# A minibinder against a bacterial coil containing protein

The binder covers a surface of the target, a bacterial coil containing protein, made of acid-rich loops and a few strand residues with aromatic or hydrophobic side chains. The binder itself is a helical chain of 85 residues.

Target sequence: MITDFELEEIEARCANASPGPWKAYIEGRDHESGSDFIMTGSDEDIEMLGATVADYDFIANAKQDIPRLVAEIRRLRNELIK

Starting binder sequence: DMELIDKFFKLQKEELGEARKIFARPKRQTMRKAMKDPSLTVDELVEELKERARELGIDEELIEKHDSVIRSFFKNFKEFLEANQ

Predicted structure:
């Protein structure tokens, strides 16, 4: 079972990463600026050497998905201790 | 915003040629800066792009080879921004 300490570490990494939302922009699919990237809530894009389209989509969506999963785990555990 | 930037890229795609992909990231970063600060001149934007390209490890020889294309791109981009104000 994931511990409260592990959940806190997961949240800290998510909170310390570039601010959200994150969105993948794939060259030829979403735009024509010349390369694939993740747009963040900051002024800087993330480009990943060697990443696939699926890697870009997974990583960009994880910024939003991870906090939702952590919140749901805590909600369910709160129900168990009632 | 990416919508405005992409609209301009579609207009300039043919003129950029191989520079489009070589300078994709520093070009995009510098265009965002130009949108935030209209007082930046073409010379300042070209130098910003070149400095950003060096930081990203793009070869100095490639930067010099594409100097005129880069200058034309930012001249056209500043004109595009003025026309859309």
């Amino acid at each position: 079972m994931i511990t409260d300490f592990e959940l806190e570490e997961i949240e800290a990494r998510c909170a310390n990463a570039s601010p959200g939302p994150w969105k993948a922009y794939i060259e030829g699919r979403d735009h024509e600026s010349g390369s694939d990237f993740i747009m963040t809530g900051s002024d800087e894009d993330i480009e990943m050497l060697g990443a696939t389209v699926a890697d870009y989509d997974f990583i960009a969506n994880a910024k939003q998905d991870i906090p939702r999963l952590v919140a749901e785990i805590r909600r369910l555990r709160n129900e168990l201790i009632k | 915003d990416m919508e405005l930037i992409d609209k301009f890229f579609k207009l300039q795609k043919e003129e950029l040629g191989e520079a489009r992909k070589i300078f994709a990231r520093p070009k995009r970063q510098t265009m965002r800066k130009a949108m935030k600060d209209p007082s930046l001149t073409v010379d300042e934007l070209v130098e910003e792009l070149k400095e950003r390209a060096r930081e990203l490890g793009i070869d100095e020889e490639l930067i010099e080879k594409h100097d005129s294309v880069i200058r034309s791109f930012f001249k056209n981009f500043k004109e595009f921004l003025e026309a859309n104000q």

The target's strands present Tyr25, Phe37 and Met39. One loop stretch runs from Glu27 to Ser35, and a strongly acidic one from Asp43 to Glu47. At the start, binder helix 1 meets the strands and the first loop, while helix 2 spans both loops.

All structures and binding outcomes here are computed, not measured. Each design is made from the current lead, the best binder up to that point, and compared with it.

## Helix 2 and the acidic loop

Design 1 is p.Arg32Lys, and in the prediction it seems to bind about as strongly as the starting binder. Lysine keeps the salt bridge that binder Arg32 makes with target Asp45, which suggests that either positive side chain serves here. The starting binder remains the current lead.

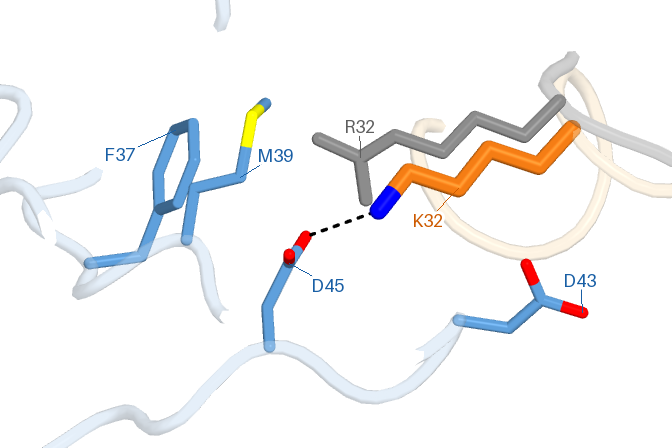
Binder p.Arg32Lys, with the old side chain in gray, the new one in orange, and target Phe37, Met39, Asp43 and Asp45 in blue. Throughout, dashed lines are the polar contacts of just the one model drawn; the description keeps to bonds found in a majority of the models.

Once p.Arg28Tyr is introduced in design 2, predicted binding becomes weaker. Binder Arg28 forms salt bridges with target Asp45 and Glu47, hydrogen bonds to Ser33 and Ser35, and lies against Phe37. Tyrosine could offer a ring and a hydroxyl but no positive charge. That may be the problem, although the variant cannot be placed reliably on the target. Arg28 stays.

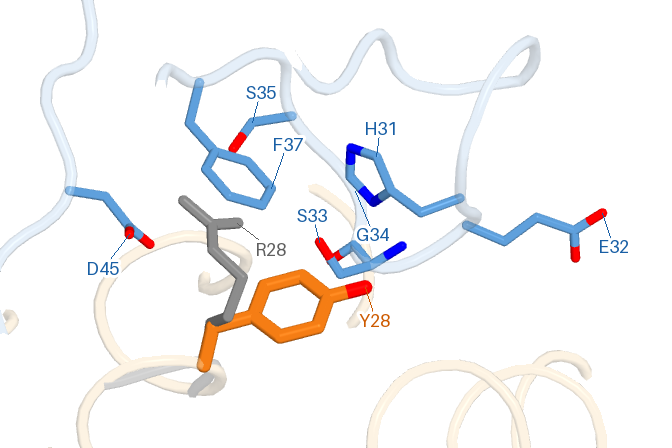
Binder p.Arg28Tyr, laid onto the earlier design's pose, with target residues including Ser33, Ser35, Phe37 and Asp45.

Computed binding strength for design 3, p.Arg28Lys + p.Arg32Thr, seems lower than for the current lead. Again no dependable binding arrangement emerges. Lysine keeps the charge at binder position 28 but lacks arginine's broad hydrogen-bonding group, and threonine at 32 cannot form a salt bridge with target Asp45. Either could be responsible, and neither is kept.

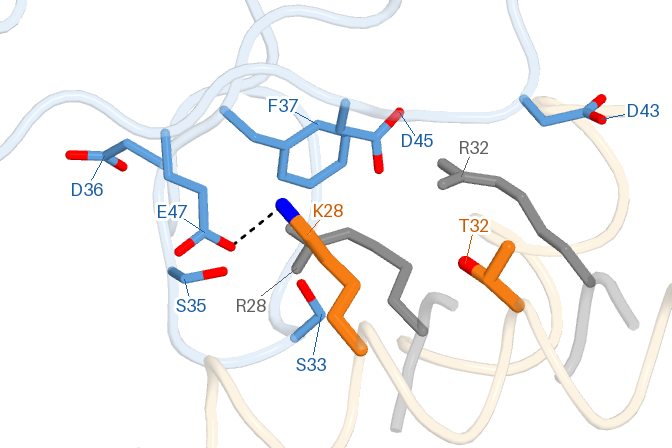
Binder p.Arg28Lys + p.Arg32Thr, with target residues including Ser35, Phe37, Asp43, Asp45 and Glu47.

For design 4, p.Gln29Leu, we'd expect binding to be stronger than the current lead's. Binder Gln29 hydrogen bonds to target Glu44, whereas leucine only grazes Asp43, Glu44 and Asp45. Nearby, binder Arg25 gains salt bridges with target Glu44 and Glu47, while binder Arg28 loses its hydrogen bond to target Ser33. The benefit may be indirect, with the removal of glutamine freeing Glu44 for a charged partner. This design becomes the current lead.

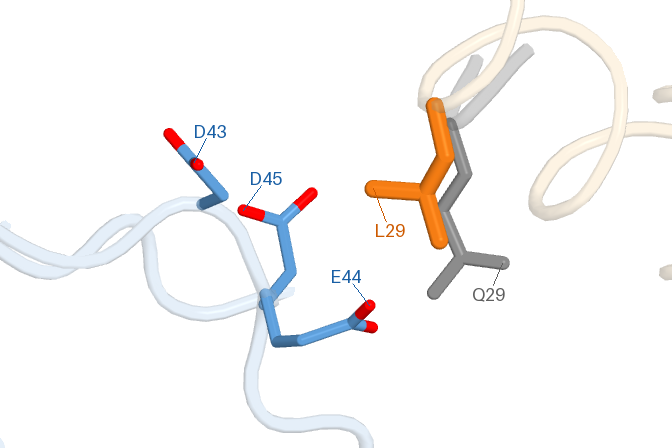
Binder p.Gln29Leu beside target Asp43, Glu44 and Asp45.

## The strand patch and the neighbouring loops

If the binder undergoes p.Met2Phe + p.Glu51Arg, as in design 5, its complex with the target is predicted to form more readily. Binder Phe2 rests on the same target residues as methionine did: Tyr25, His31, Phe37 and Met39. A rigid ring plausibly suits this largely aromatic patch. Binder position 51, in helix 3, has no lasting contact with the target before or after, but the paired substitution leaves the credit unassigned. Both are carried forward.

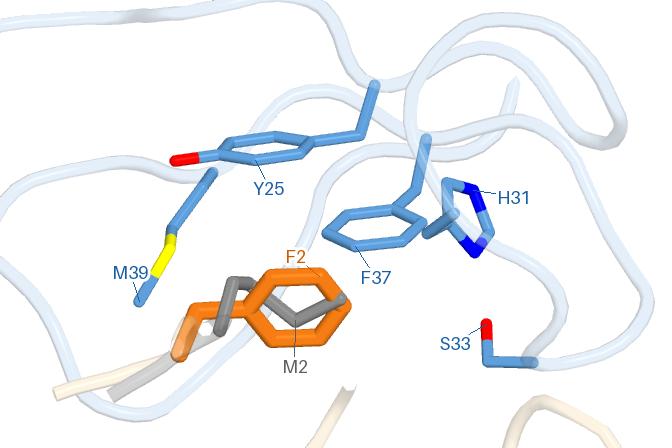
Binder p.Met2Phe with target Tyr25, His31, Ser33, Phe37 and Met39.

It seems from the modelling that design 6, p.Lys27Phe, binds more strongly than the current lead. Binder Lys27, in helix 2, hydrogen bonds to the backbone of target Ser33, whereas phenylalanine makes no persistent contact. Binder Lys13 also stops packing against target Glu32, though their salt bridge remains. These contacts do not explain the gain. Phe27 joins the current lead.

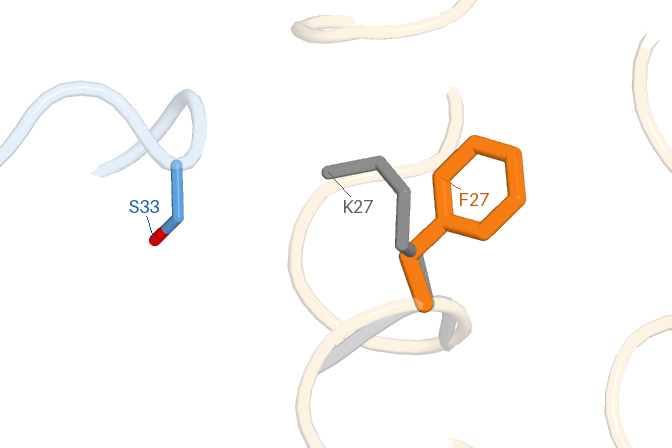
Binder p.Lys27Phe near target Ser33.

Once p.Arg20Leu is introduced in design 7, the binder is predicted to become far weaker. Binder Arg20, in helix 2, forms a salt bridge with target Glu27 and a hydrogen bond to the backbone of Glu32. Leucine can do neither and simply leans on Ser33, while binder Lys21 loses its contact with target Gly34. Nonpolar packing appears to be a poor replacement for the polar hold on this loop, and the substitution is dropped.

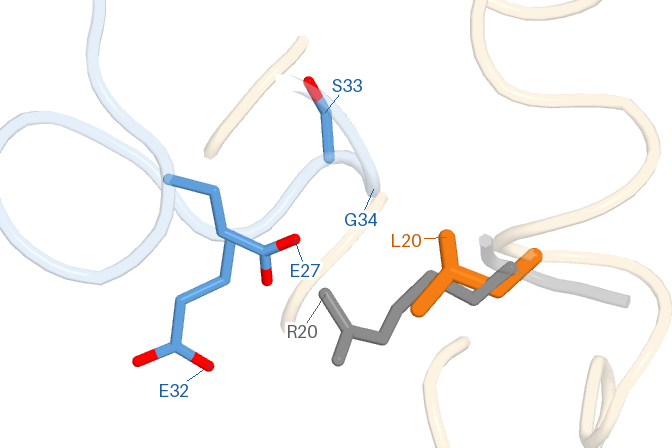
Binder p.Arg20Leu with target Glu27, Glu32, Ser33 and Gly34.

## The rim of the interface and the outer faces

Predicted binding strength for design 8, p.Arg32Trp, seems lower than for the current lead. The salt bridge to target Asp45 gives way to a glancing contact with Met39. Other binder residues adjust: Arg25 trades its salt bridge with target Glu47 for one with Asp45, Arg28 regains its hydrogen bond to target Ser33, and Lys13 packs against target Glu32 again. Since lysine is tolerated at position 32, the missing charge is a likely cause. Arg32 stays.

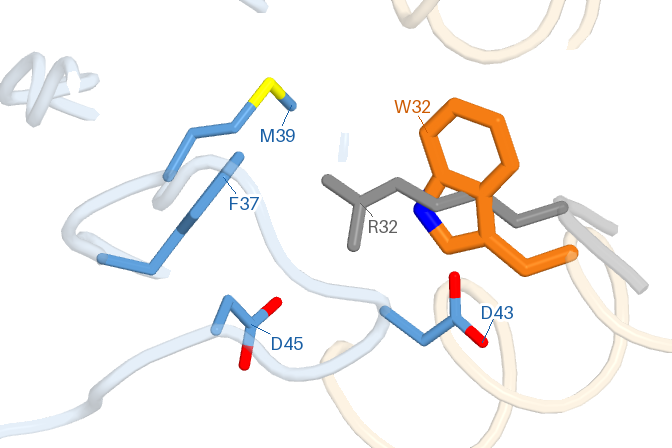
Binder p.Arg32Trp with target Phe37, Met39, Asp43 and Asp45.

For design 9, p.Lys7Ala + p.Glu55Ala, we'd expect binding on par with the current lead's. These binder positions, in helices 1 and 3, make no steady contact with the target in either form, so trimming them presumably leaves the interface alone. Neither substitution is adopted.

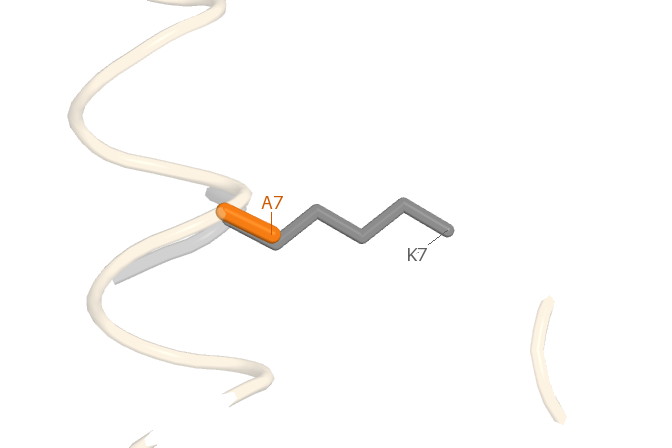
Binder p.Lys7Ala, with no target residue close enough to be drawn.

## The loop around target Gly34

If the binder undergoes p.Arg20Tyr + p.Ala24Tyr, as in design 10, the complex is expected to form far less readily. Binder Tyr20 keeps the hydrogen bond to the backbone of target Glu32 but loses the salt bridge with Glu27. Binder Tyr24 covers target Gly34 and Ser35, as alanine did, and also reaches Ser33.

Elsewhere, binder Asp6 gains a hydrogen bond to target Ser33, but the salt bridges from binder Lys13 to target Glu32 and from binder Arg25 to target Glu44 disappear, as does binder Lys21's contact with target Gly34. Lost charge and added bulk may both contribute. The pair is discarded.

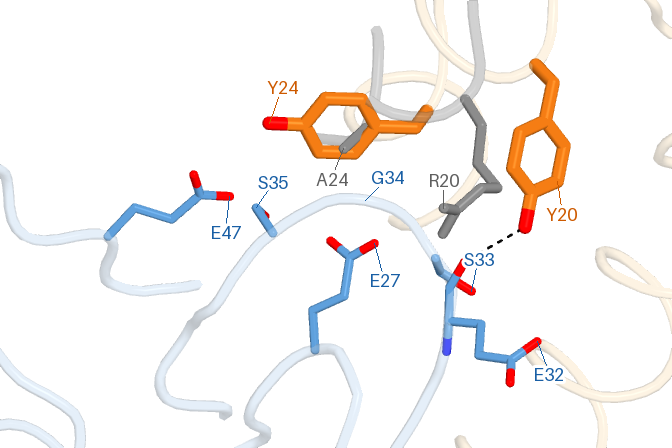
Binder p.Arg20Tyr + p.Ala24Tyr with target Glu27, Glu32, Ser33, Gly34, Ser35 and Glu47.

It seems from the prediction that design 11, p.Ala24His, binds far less strongly than the current lead. Histidine still touches target Gly34 and Ser35 and even adds a hydrogen bond to Ser35, yet binder Lys21 again loses Gly34. Glycine has no side chain, so a helix can approach it closely. Alanine probably permits that approach, while a ring holds the loop away. Ala24 is retained.

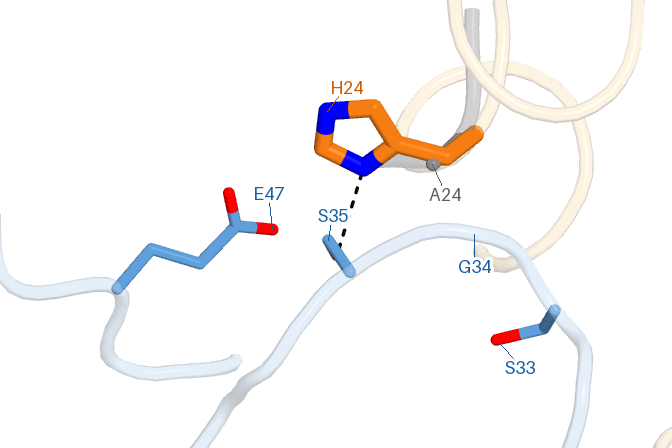
Binder p.Ala24His with target Ser33, Gly34, Ser35 and Glu47.

## Helix 1 and its surroundings

Once p.Phe2Val is introduced in design 12, modelled binding becomes weaker. In the current lead, binder Phe2 touches target Tyr25, His31, Ser33, Phe37 and Met39, but valine reaches only Tyr25 and Met39. Being hydrophobic is apparently not enough without the size to span the patch. Phe2 stays.

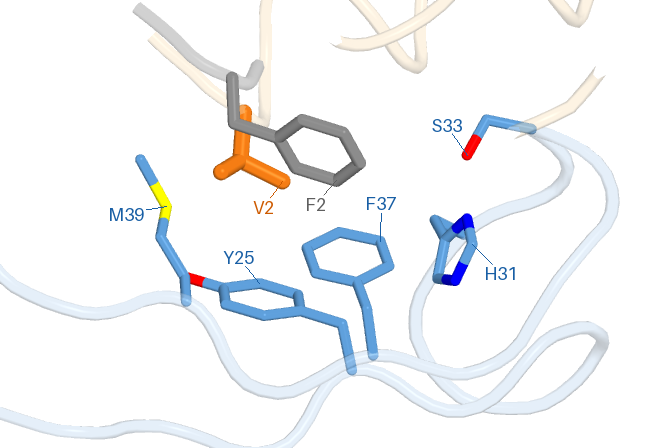
Binder p.Phe2Val with target Tyr25, His31, Ser33, Phe37 and Met39.

Computed binding strength for design 13, p.Phe9Tyr + p.Lys21Thr, seems lower than for the current lead. Binder position 9 still rests on target Ser33 and position 21 on target Gly34, which binder Arg20 now touches too. The contacts offer no clear explanation, and the effects of the two substitutions cannot be separated. Neither is kept.

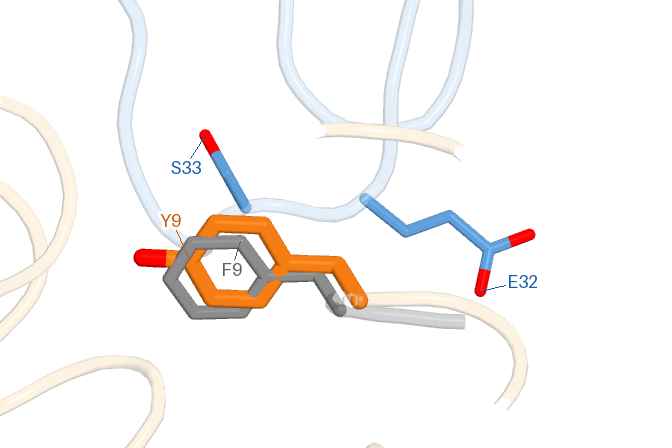
Binder p.Phe9Tyr beside target Glu32 and Ser33.

For design 14, p.Lys7Ala + p.Met35Ile, we'd expect binding to match the current lead's. Neither binder position 7 nor position 35, in helix 2, engages the target consistently before or after, which fits the unchanged result. The current lead stands.

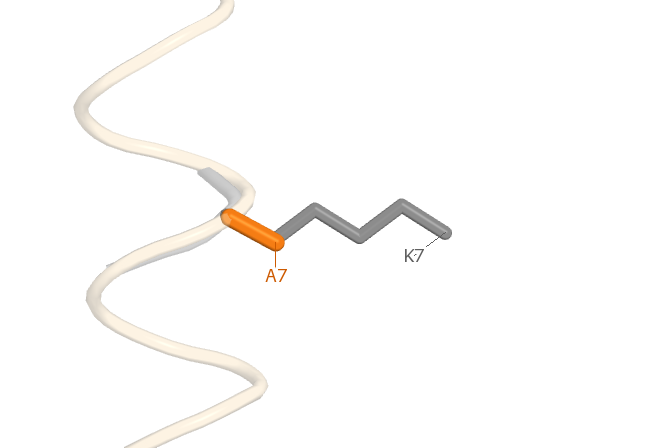
Binder p.Lys7Ala, with no target residue near enough to show.

## Across the loops and strands

If the binder undergoes p.Arg28Gln, as in design 15, the complex is predicted to form far less readily. In the current lead, binder Arg28 pairs with target Asp45 and Glu47, hydrogen bonds to Ser35 and lies on Phe37. The variant's placement is too uncertain for its contacts to be read. Glutamine can hydrogen bond but is shorter and neutral, so, taken with the earlier replacements, the site appears to favor arginine's combination of reach, charge and shape. Arg28 is retained.

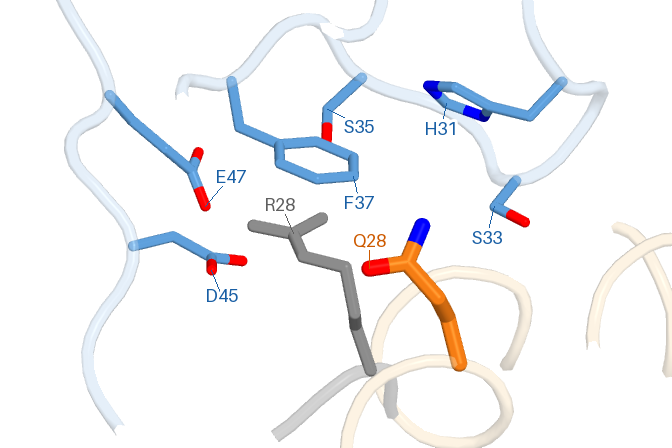
Binder p.Arg28Gln with target His31, Ser33, Ser35, Phe37, Asp45 and Glu47.

It seems that design 16, p.Phe2Thr + p.Phe9Ser, binds less strongly than the current lead in the model. Binder Thr2 retains only target Tyr25, and binder Ser9 scarcely reaches target Ser33, on which Phe9 rested. Small polar side chains probably leave too much of this surface uncovered. That agrees with the valine result at position 2, but the share due to position 9 is unknown. Both phenylalanines stay.

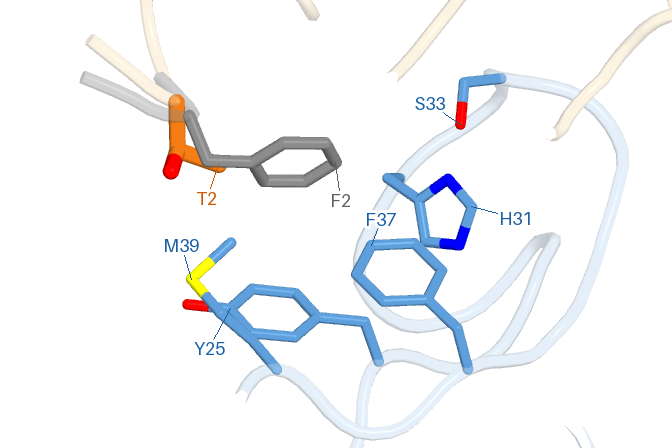
Binder p.Phe2Thr with target Tyr25, His31, Ser33, Phe37 and Met39.

Once p.Arg20Leu + p.Glu82Leu is introduced in design 17, predicted binding becomes far weaker. Binder Leu20 again exchanges the polar bonds to target Glu27 and Glu32 for contact with Ser33, and binder Lys21 loses target Gly34. Binder position 82, in helix 4, has no stable target contact in either form. Since p.Arg20Leu alone causes a large drop, it probably accounts for this one. The pair is not adopted.

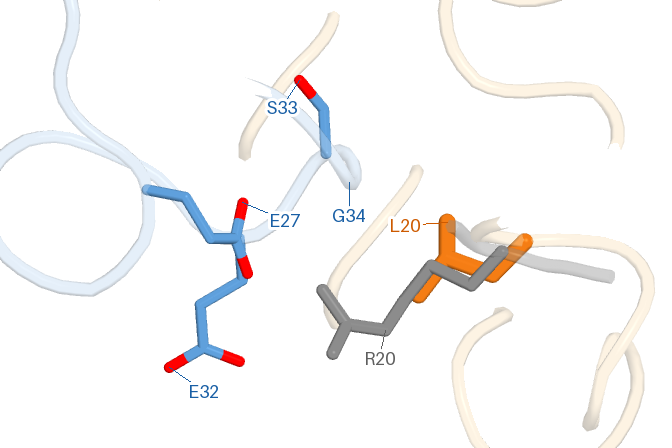
Binder p.Arg20Leu beside target Glu27, Glu32, Ser33 and Gly34.

## The whole interface

The best binder overall is design 6, which carries p.Met2Phe + p.Lys27Phe + p.Gln29Leu + p.Glu51Arg. It is predicted to bind far better than the starting binder, with moderate confidence in the modelled interface.

Final binder sequence: DFELIDKFFKLQKEELGEARKIFARPFRLTMRKAMKDPSLTVDELVEELKRRARELGIDEELIEKHDSVIRSFFKNFKEFLEANQ

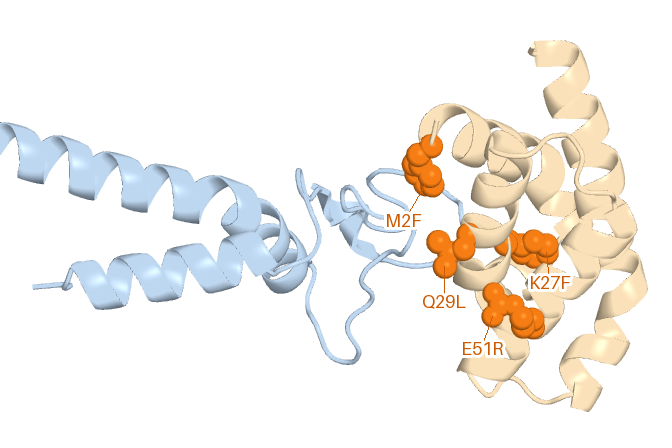
The whole final complex, with the target in pale blue, the binder in pale orange and the side chains that differ from the start as orange spheres.

The predictions favor a binder whose helix 2 presents positive charge to the target's acidic loops. Binder Arg20, which holds target Glu27 and the Glu32 backbone, and binder Arg28, which links target Ser35, Phe37, Asp45 and Glu47, fare better than every replacement tried. Position 32 accepts arginine or lysine opposite target Asp45. Binder Arg25, Lys36 and Arg52 add further salt bridges, though none is tested directly.

The predictions also favor a small residue at binder position 24, against target Gly34 and Ser35, and a large hydrophobic one such as phenylalanine at position 2, across the strand patch. Leucine is preferred to glutamine at 29, possibly because it helps Arg25, and phenylalanine to lysine at 27, for reasons the contacts do not reveal. Positions 7, 35 and 55 tolerate the substitutions tried. The changes to avoid are removing the charge at 20, 28 or 32, shrinking position 2, and adding bulk at 24, even when that bulk brings a new hydrogen bond.